Client: What surface of the target does this binder cover?

Consultant: The target is HndA, a subunit of a bacterial NADP-reducing hydrogenase. The 70-residue starting minibinder lays its second and third helices over a largely helical patch, where nonpolar and aromatic side chains sit beside charged ones. All structures and binding effects here are computational predictions, not experimental measurements.

Client: The target sequence is: MRVQRLPQKLAQTGPSEQVDLNLLDPLIDKYKNKKGNMIPLLQGTQDIYGYLPRAAFEKIAHETGLQLNDMFGVATFYAQFRLKPVGKNIVKVCHGTACHVQNATKITESLEETLGVKDGETTDDMLFTLESVACLGCCSLAPVMMIGDETYGNLDGKKASRIVKDIRRSEQN

The starting binder, our first reference, is: GVVREFIDLMRRGIDRGASLEELMDLAVDFMEENPDVPKATYHRIWQLFYQLREVYKRNGDFEAFFRANQ

The two are predicted to dock like this:
Amino acid sequence: MRVQRLPQKLAQTGPSEQVDLNLLDPLIDKYKNKKGNMIPLLQGTQDIYGYLPRAAFEKIAHETGLQLNDMFGVATFYAQFRLKPVGKNIVKVCHGTACHVQNATKITESLEETLGVKDGETTDDMLFTLESVACLGCCSLAPVMMIGDETYGNLDGKKASRIVKDIRRSEQN
Amino acid sequence: GVVREFIDLMRRGIDRGASLEELMDLAVDFMEENPDVPKATYHRIWQLFYQLREVYKRNGDFEAFFRANQ
Repeated sequence: MRVQRLPQKLAQTGPSEQVDLNLLDPLIDKYKNKKGNMIPLLQGTQDIYGYLPRAAFEKIAHETGLQLNDMFGVATFYAQFRLKPVGKNIVKVCHGTACHVQNATKITESLEETLGVKDGETTDDMLFTLESVACLGCCSLAPVMMIGDETYGNLDGKKASRIVKDIRRSEQN
Repeated sequence: GVVREFIDLMRRGIDRGASLEELMDLAVDFMEENPDVPKATYHRIWQLFYQLREVYKRNGDFEAFFRANQ
């Protein structure tokens, strides 16, 4: 028996632990009685939340009998699994050649200030992850950013800031 | 071997137009029918499935995937 460093108290303390675990119920019901259910359960969990919340590990373990230590071992073995939260909205600012000429750095700086995070980080409210990417293939729209499937072009810092503020208000209500 | 059988199963699923959910179900059933595979084989099969899943999601080249894993 291998018991690892995931005690119940630590699993309950982070902002990421406030996910809606009821979304797991159909996934768990589908796979809980199948042998070799580890990967389907972990992949399905990540499909729901974008990453693997600690509370999800605990719920799955309790309902399926899988050992937390084994689940964590599998999640860390396979590179596709994310153990850290990503924001609901991943903001990708293009820093390709066309966007560079159009001041993409000012876009990123405005978003860092508006969101309160550095490039590459996730907001404390779990709504945004900020990224810089090399090219989005939208040079005619420069400066450009993408949030999910939506593309926002002809940006300046003020427009970019307003877009994420509007999303934040919409998501917090 | 067992890995080759898995790859053939996935190819047949792709050729018949299986959805990603159907491919996952086939993979789970395959692993239930092969409970005694060595741990390294277990991990290899799931790594192959993950790679196939990424090709599927990006509308990628399945023939290149299968050719690379023959």

The first trial changes binder tryptophan 46 to arginine and tyrosine 50 to glutamine, in helix 3. Trp46 rests against target Ile39, Pro40 and Tyr78, and Tyr50 against target Gln80. What's the predicted effect on binding?

Consultant: Negative. The variant cannot be placed confidently. Losing aromatic packing probably hurts, but the two mutations cannot be judged separately.

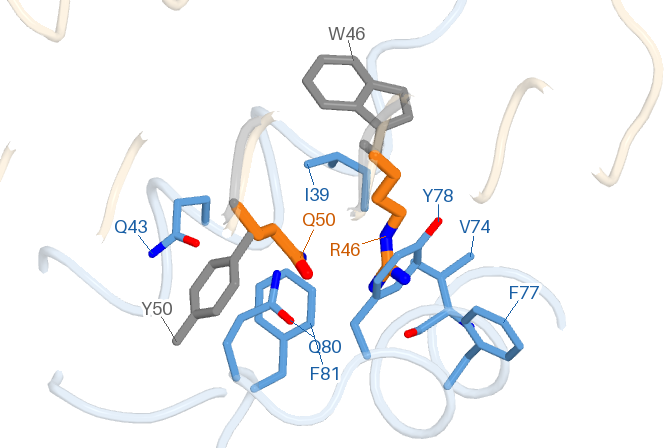
Tryptophan 46 to arginine and tyrosine 50 to glutamine, overlaid on the earlier pose near target Ile39, Tyr78 and Gln80, with old side chains gray, new ones orange and target residues blue. In every panel, a dashed line is a polar contact in that particular model; the description keeps to bonds found in a majority of the models.

Client: Arginine 58 to phenylalanine replaces a helix 3 residue with no stable target contact. Does that make a better or a worse binder?

Consultant: A far better one in prediction, and it becomes the reference. Phe58 nestles against target Cys94, Val133, Cys138 and Met146, a nonpolar pocket that presumably suits a ring better than a charge.

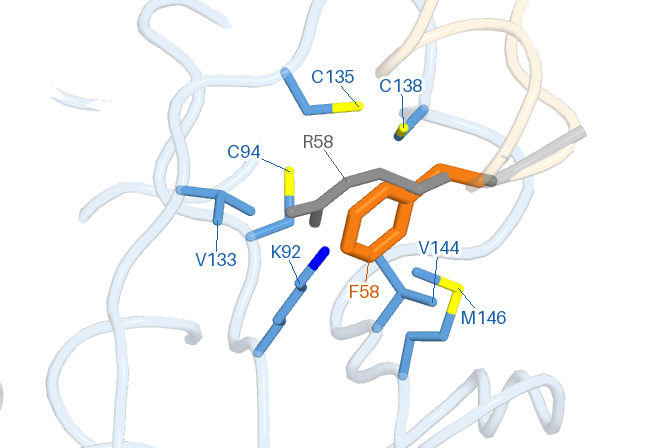
Arginine 58 to phenylalanine near target Cys94, Val133, Cys138 and Met146, with the old binder overlaid on the new pose.

Client: In helix 2, Glu32 touches target Lys34 and hydrogen-bonds to the backbone of target Lys35. Is glutamate 32 to aspartate predicted to strengthen or weaken binding?

Consultant: Predicted to weaken it. Asp32 keeps both contacts, so they don't explain the decline.

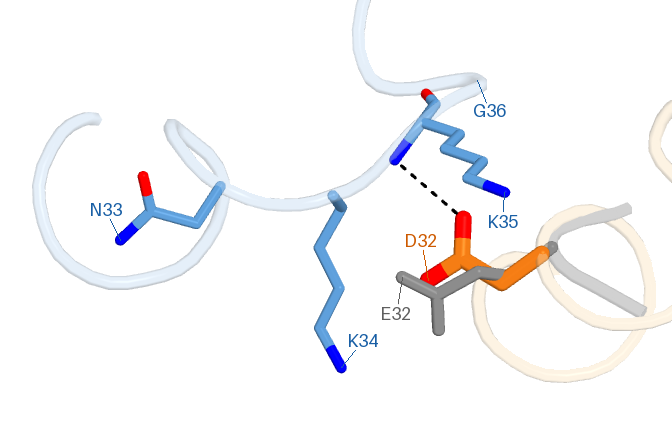
Glutamate 32 to aspartate beside target Lys34 and Lys35.

Client: Arg53, in helix 3, lies against target Gln43 and forms a salt bridge with target Asp47. Following arginine 53 to tyrosine, how does the binder compare?

Consultant: It is expected to bind worse than the reference. Tyr53 still touches Gln43 and hydrogen-bonds to Asp47. The rigid ring may fit this polar spot poorly.

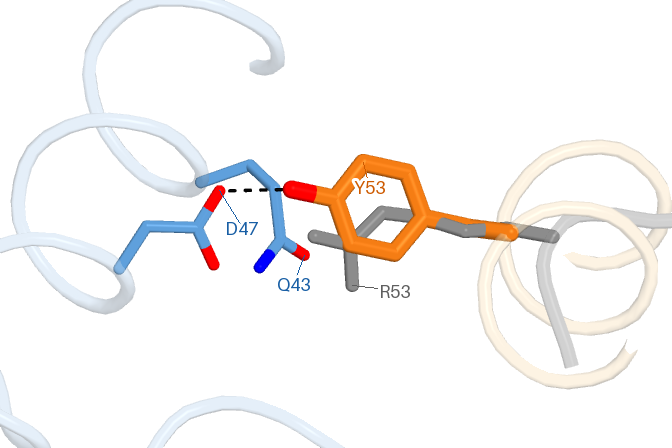
Arginine 53 to tyrosine beside target Gln43 and Asp47.

Client: Gain, loss or no change from arginine 53 to glutamine, at that same site?

Consultant: Essentially no predicted change, so the reference keeps arginine. Gln53 hydrogen-bonds to target Gln43, suggesting that a flexible polar side chain can manage without the salt bridge.

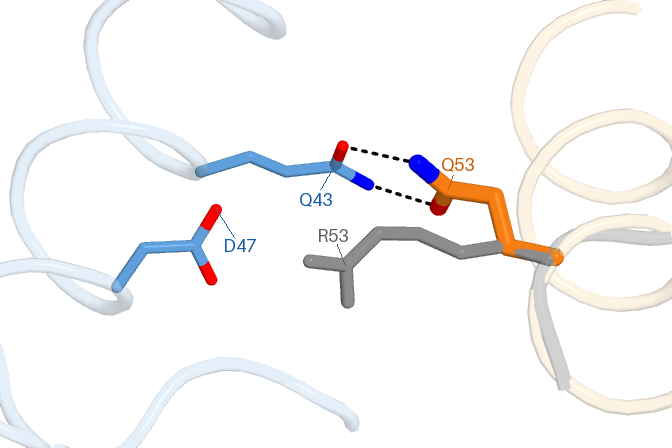
Arginine 53 to glutamine beside target Gln43 and Asp47.

Client: What's the effect of tryptophan 46 to glutamine alone, replacing the ring against target Ile39, Pro40 and Tyr78?

Consultant: Strongly negative for computed binding. No reliable pose emerges, which suggests that the large ring anchors the binder on this nonpolar patch.

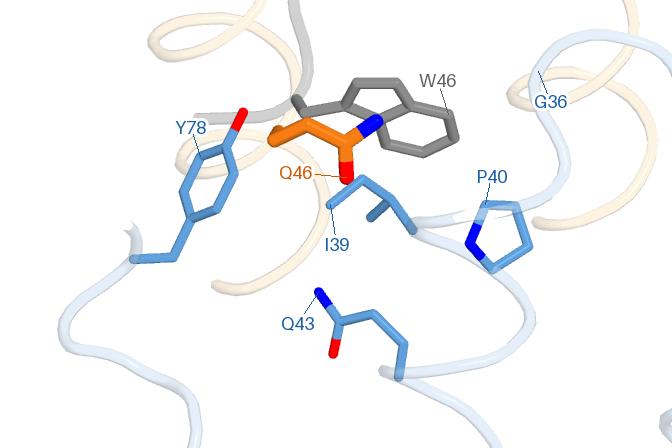
Tryptophan 46 to glutamine near target Ile39, Pro40 and Tyr78.

Client: His43, in helix 3, touches target Phe77 and Tyr78, hydrogen-bonding to the latter. Does histidine 43 to methionine make a better or a worse binder?

Consultant: A worse one, as modelled. Met43 touches both rings and has a backbone hydrogen bond with Tyr78, but binder Gln47 loses contact with that tyrosine. Histidine's polar ring may fit more precisely.

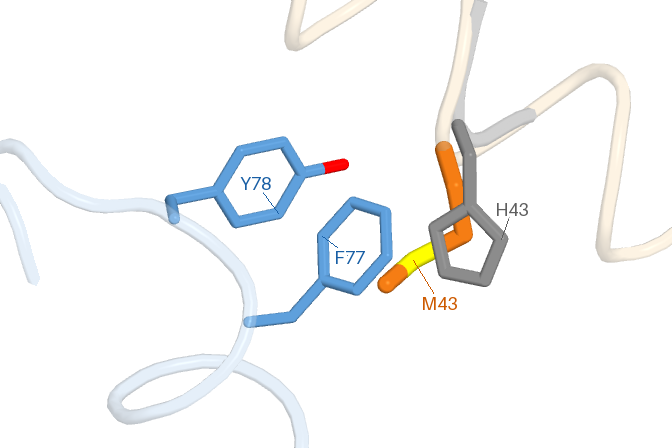
Histidine 43 to methionine beside target Phe77 and Tyr78.

Client: Glu21, in helix 2, forms a salt bridge with target Lys30. Does glutamate 21 to phenylalanine strengthen or weaken binding?

Consultant: It is predicted to weaken it. Phe21 finds no lasting partner, so a charge pair is apparently given up for nothing.

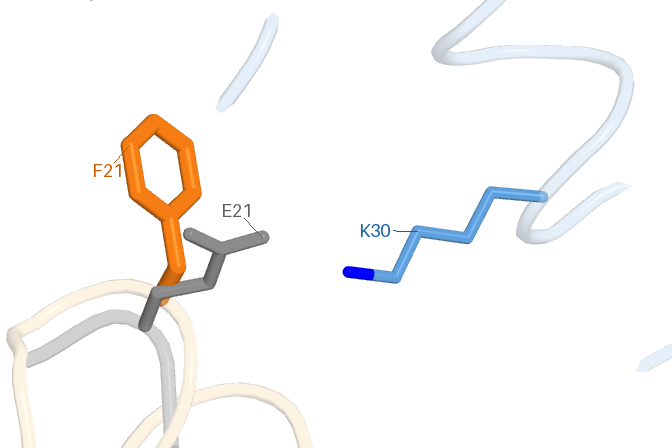
Glutamate 21 to phenylalanine near target Lys30.

Client: In helix 3, Gln47 touches target Tyr78, while Lys57 touches target Met146 and sits near target Lys92. Following glutamine 47 to phenylalanine and lysine 57 to leucine, how does the binder compare?

Consultant: It is predicted to bind better, and both mutations enter the reference. Phe47 only grazes Tyr78. Leu57 keeps the Met146 contact and removes a positive charge beside Lys92, while binder Tyr50 gains contacts with target Ile39 and Gln43. Relief of repulsion is plausible, though neither mutation is tested alone.

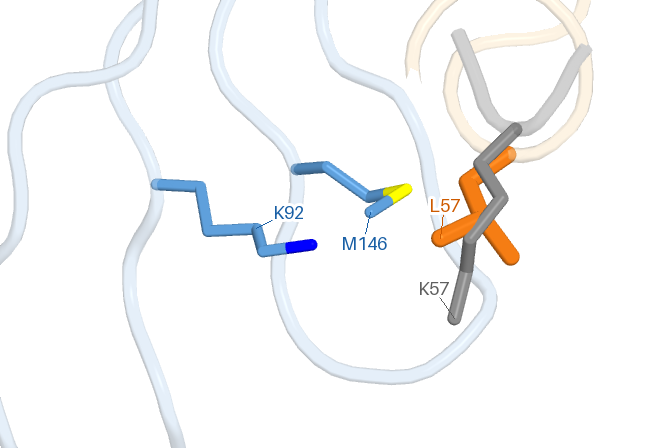
Lysine 57 to leucine beside target Lys92 and Met146.

Client: Gain, loss or no change from leucine 57 to valine, at that contact with target Met146?

Consultant: A large predicted loss. Val57 scarcely reaches Met146, and binder Tyr50 loses its hydrogen bond to target Gln43, among other shifts. Valine is probably too short, and it also favors helices less.

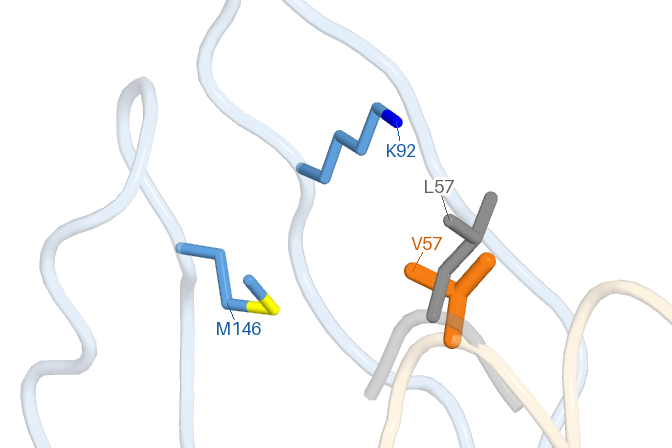
Leucine 57 to valine beside target Lys92 and Met146.

Client: Binder Phe58 now contacts target Lys92, Cys94, Val133, Cys138, Val144, Met145 and Met146. What's the effect of phenylalanine 58 to arginine?

Consultant: Strongly negative, in prediction. Arg58 only hydrogen-bonds to the backbone of target Cys135, and binder Glu54 loses its salt bridge to target Lys92. That hydrogen bond apparently cannot repay vacating the pocket.

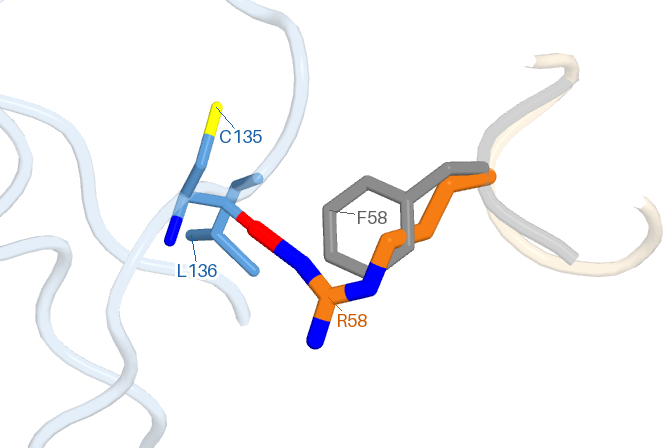
Phenylalanine 58 to arginine near target Cys135 and Leu136, with the old binder overlaid on the new pose.

Client: Met24, in helix 2, touches target Pro40 and Gln43. Glu54, in helix 3, pairs with target Lys92 and touches Cys135. Do methionine 24 to arginine and glutamate 54 to aspartate make a better or a worse binder?

Consultant: A far worse one, as computed. Arg24 reaches target Tyr31 and pairs with Asp47, but Asp54 merely brushes target Lys92 and Val133. Binder His43, Trp46 and Tyr50 all lose some packing. Either mutation could be unsettling the interface.

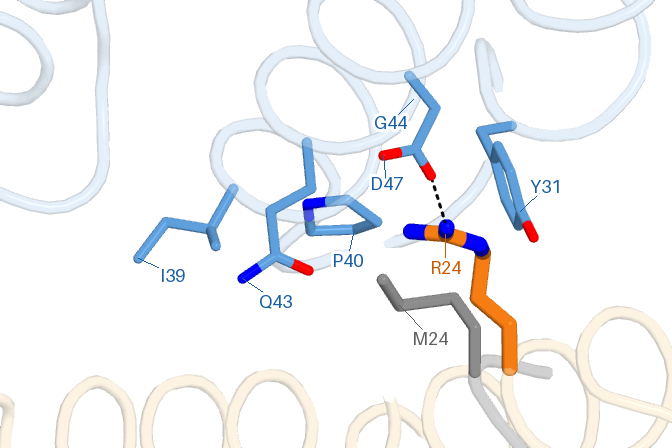
Methionine 24 to arginine near target Tyr31, Pro40, Gln43 and Asp47.

Client: Does phenylalanine 58 to leucine, in the pocket around target Val133 and Cys138, strengthen or weaken binding?

Consultant: It is predicted to weaken it greatly. Leu58 reaches only target Cys135 and Met146, and binder Leu57 loses its hold on Met146. Being nonpolar seems insufficient without the ring's size and shape.

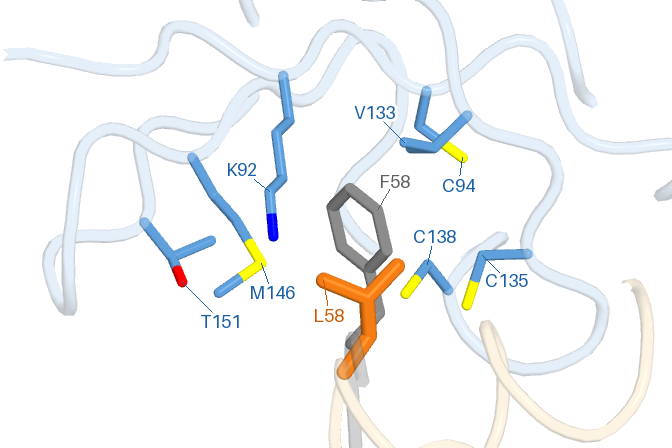
Phenylalanine 58 to leucine near target Val133, Cys135, Cys138 and Met146.

Client: Binder Tyr50 touches target Ile39, Gln43 and Gln80, hydrogen-bonding to Gln43. Following tyrosine 50 to phenylalanine, how does the binder compare?

Consultant: It is expected to bind better and becomes the reference. Phe50 gives up Gln43, keeps Ile39 and Gln80, and adds target Tyr78 and Phe81. Without the hydroxyl, the ring probably settles more easily among these aromatic neighbors.

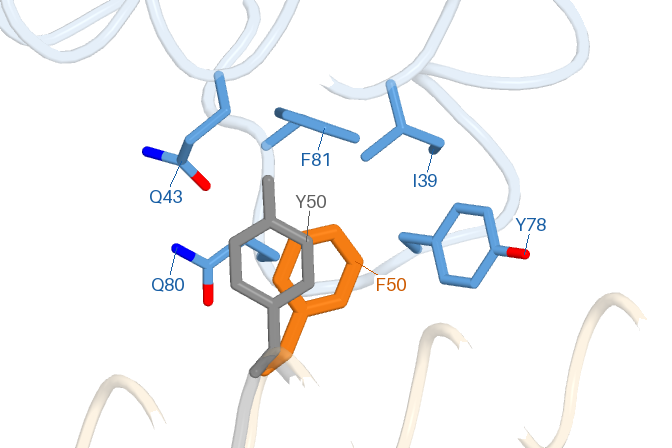
Tyrosine 50 to phenylalanine among target Ile39, Gln43, Tyr78, Gln80 and Phe81.

Client: Asp25, in helix 2, forms a salt bridge with target Lys30 and hydrogen-bonds to target Tyr31. Gain, loss or no change from aspartate 25 to asparagine, together with phenylalanine 50 to isoleucine at that aromatic site?

Consultant: A large predicted loss. Asn25 has only a hydrogen bond to Lys30, and Ile50 misses target Phe81. The lost charge, the lost ring or both could be responsible.

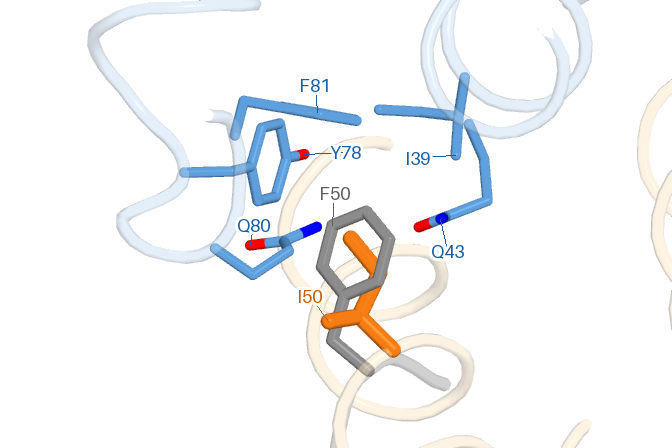
Phenylalanine 50 to isoleucine among target Ile39, Tyr78, Gln80 and Phe81.

Client: Which design is best overall?

Consultant: The one combining glutamine 47 to phenylalanine, tyrosine 50 to phenylalanine, lysine 57 to leucine and arginine 58 to phenylalanine. It is predicted to bind far better than the start, with a confidently modelled interface.

Its sequence is: GVVREFIDLMRRGIDRGASLEELMDLAVDFMEENPDVPKATYHRIWFLFFQLREVYLFNGDFEAFFRANQ

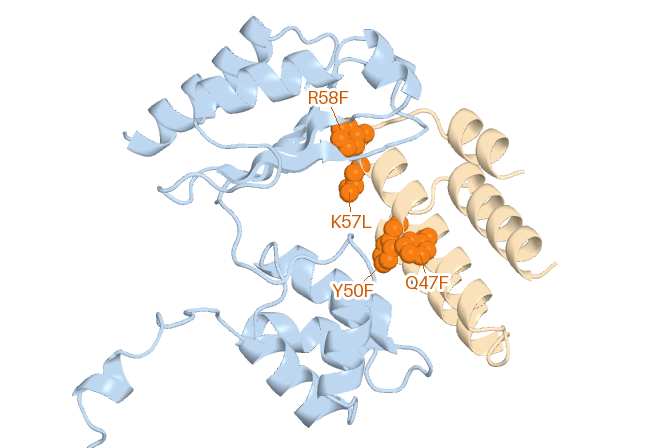
The whole final complex, with the target pale blue, the binder pale orange and side chains that differ from the start as orange spheres.

Client: What does this target want from a binder?

Consultant: The predictions favor aromatic anchors along binder helix 3: Phe58 in the pocket lined by target Cys94, Val133, Cys138 and Met146, Trp46 against target Ile39 and Tyr78, and Phe50 reaching target Phe81. They also favor leucine at binder position 57, histidine at 43, and a flexible polar residue such as arginine or glutamine at 53.

Around these, they favor keeping the binder's acidic residues facing target lysines: Glu21 and Glu32, and probably Asp25 and Glu54, whose evidence comes only from paired mutations. They argue against smaller or polar replacements for the anchors, shorter side chains at 32 or 57, and aromatic rings at the polar positions 21 and 53.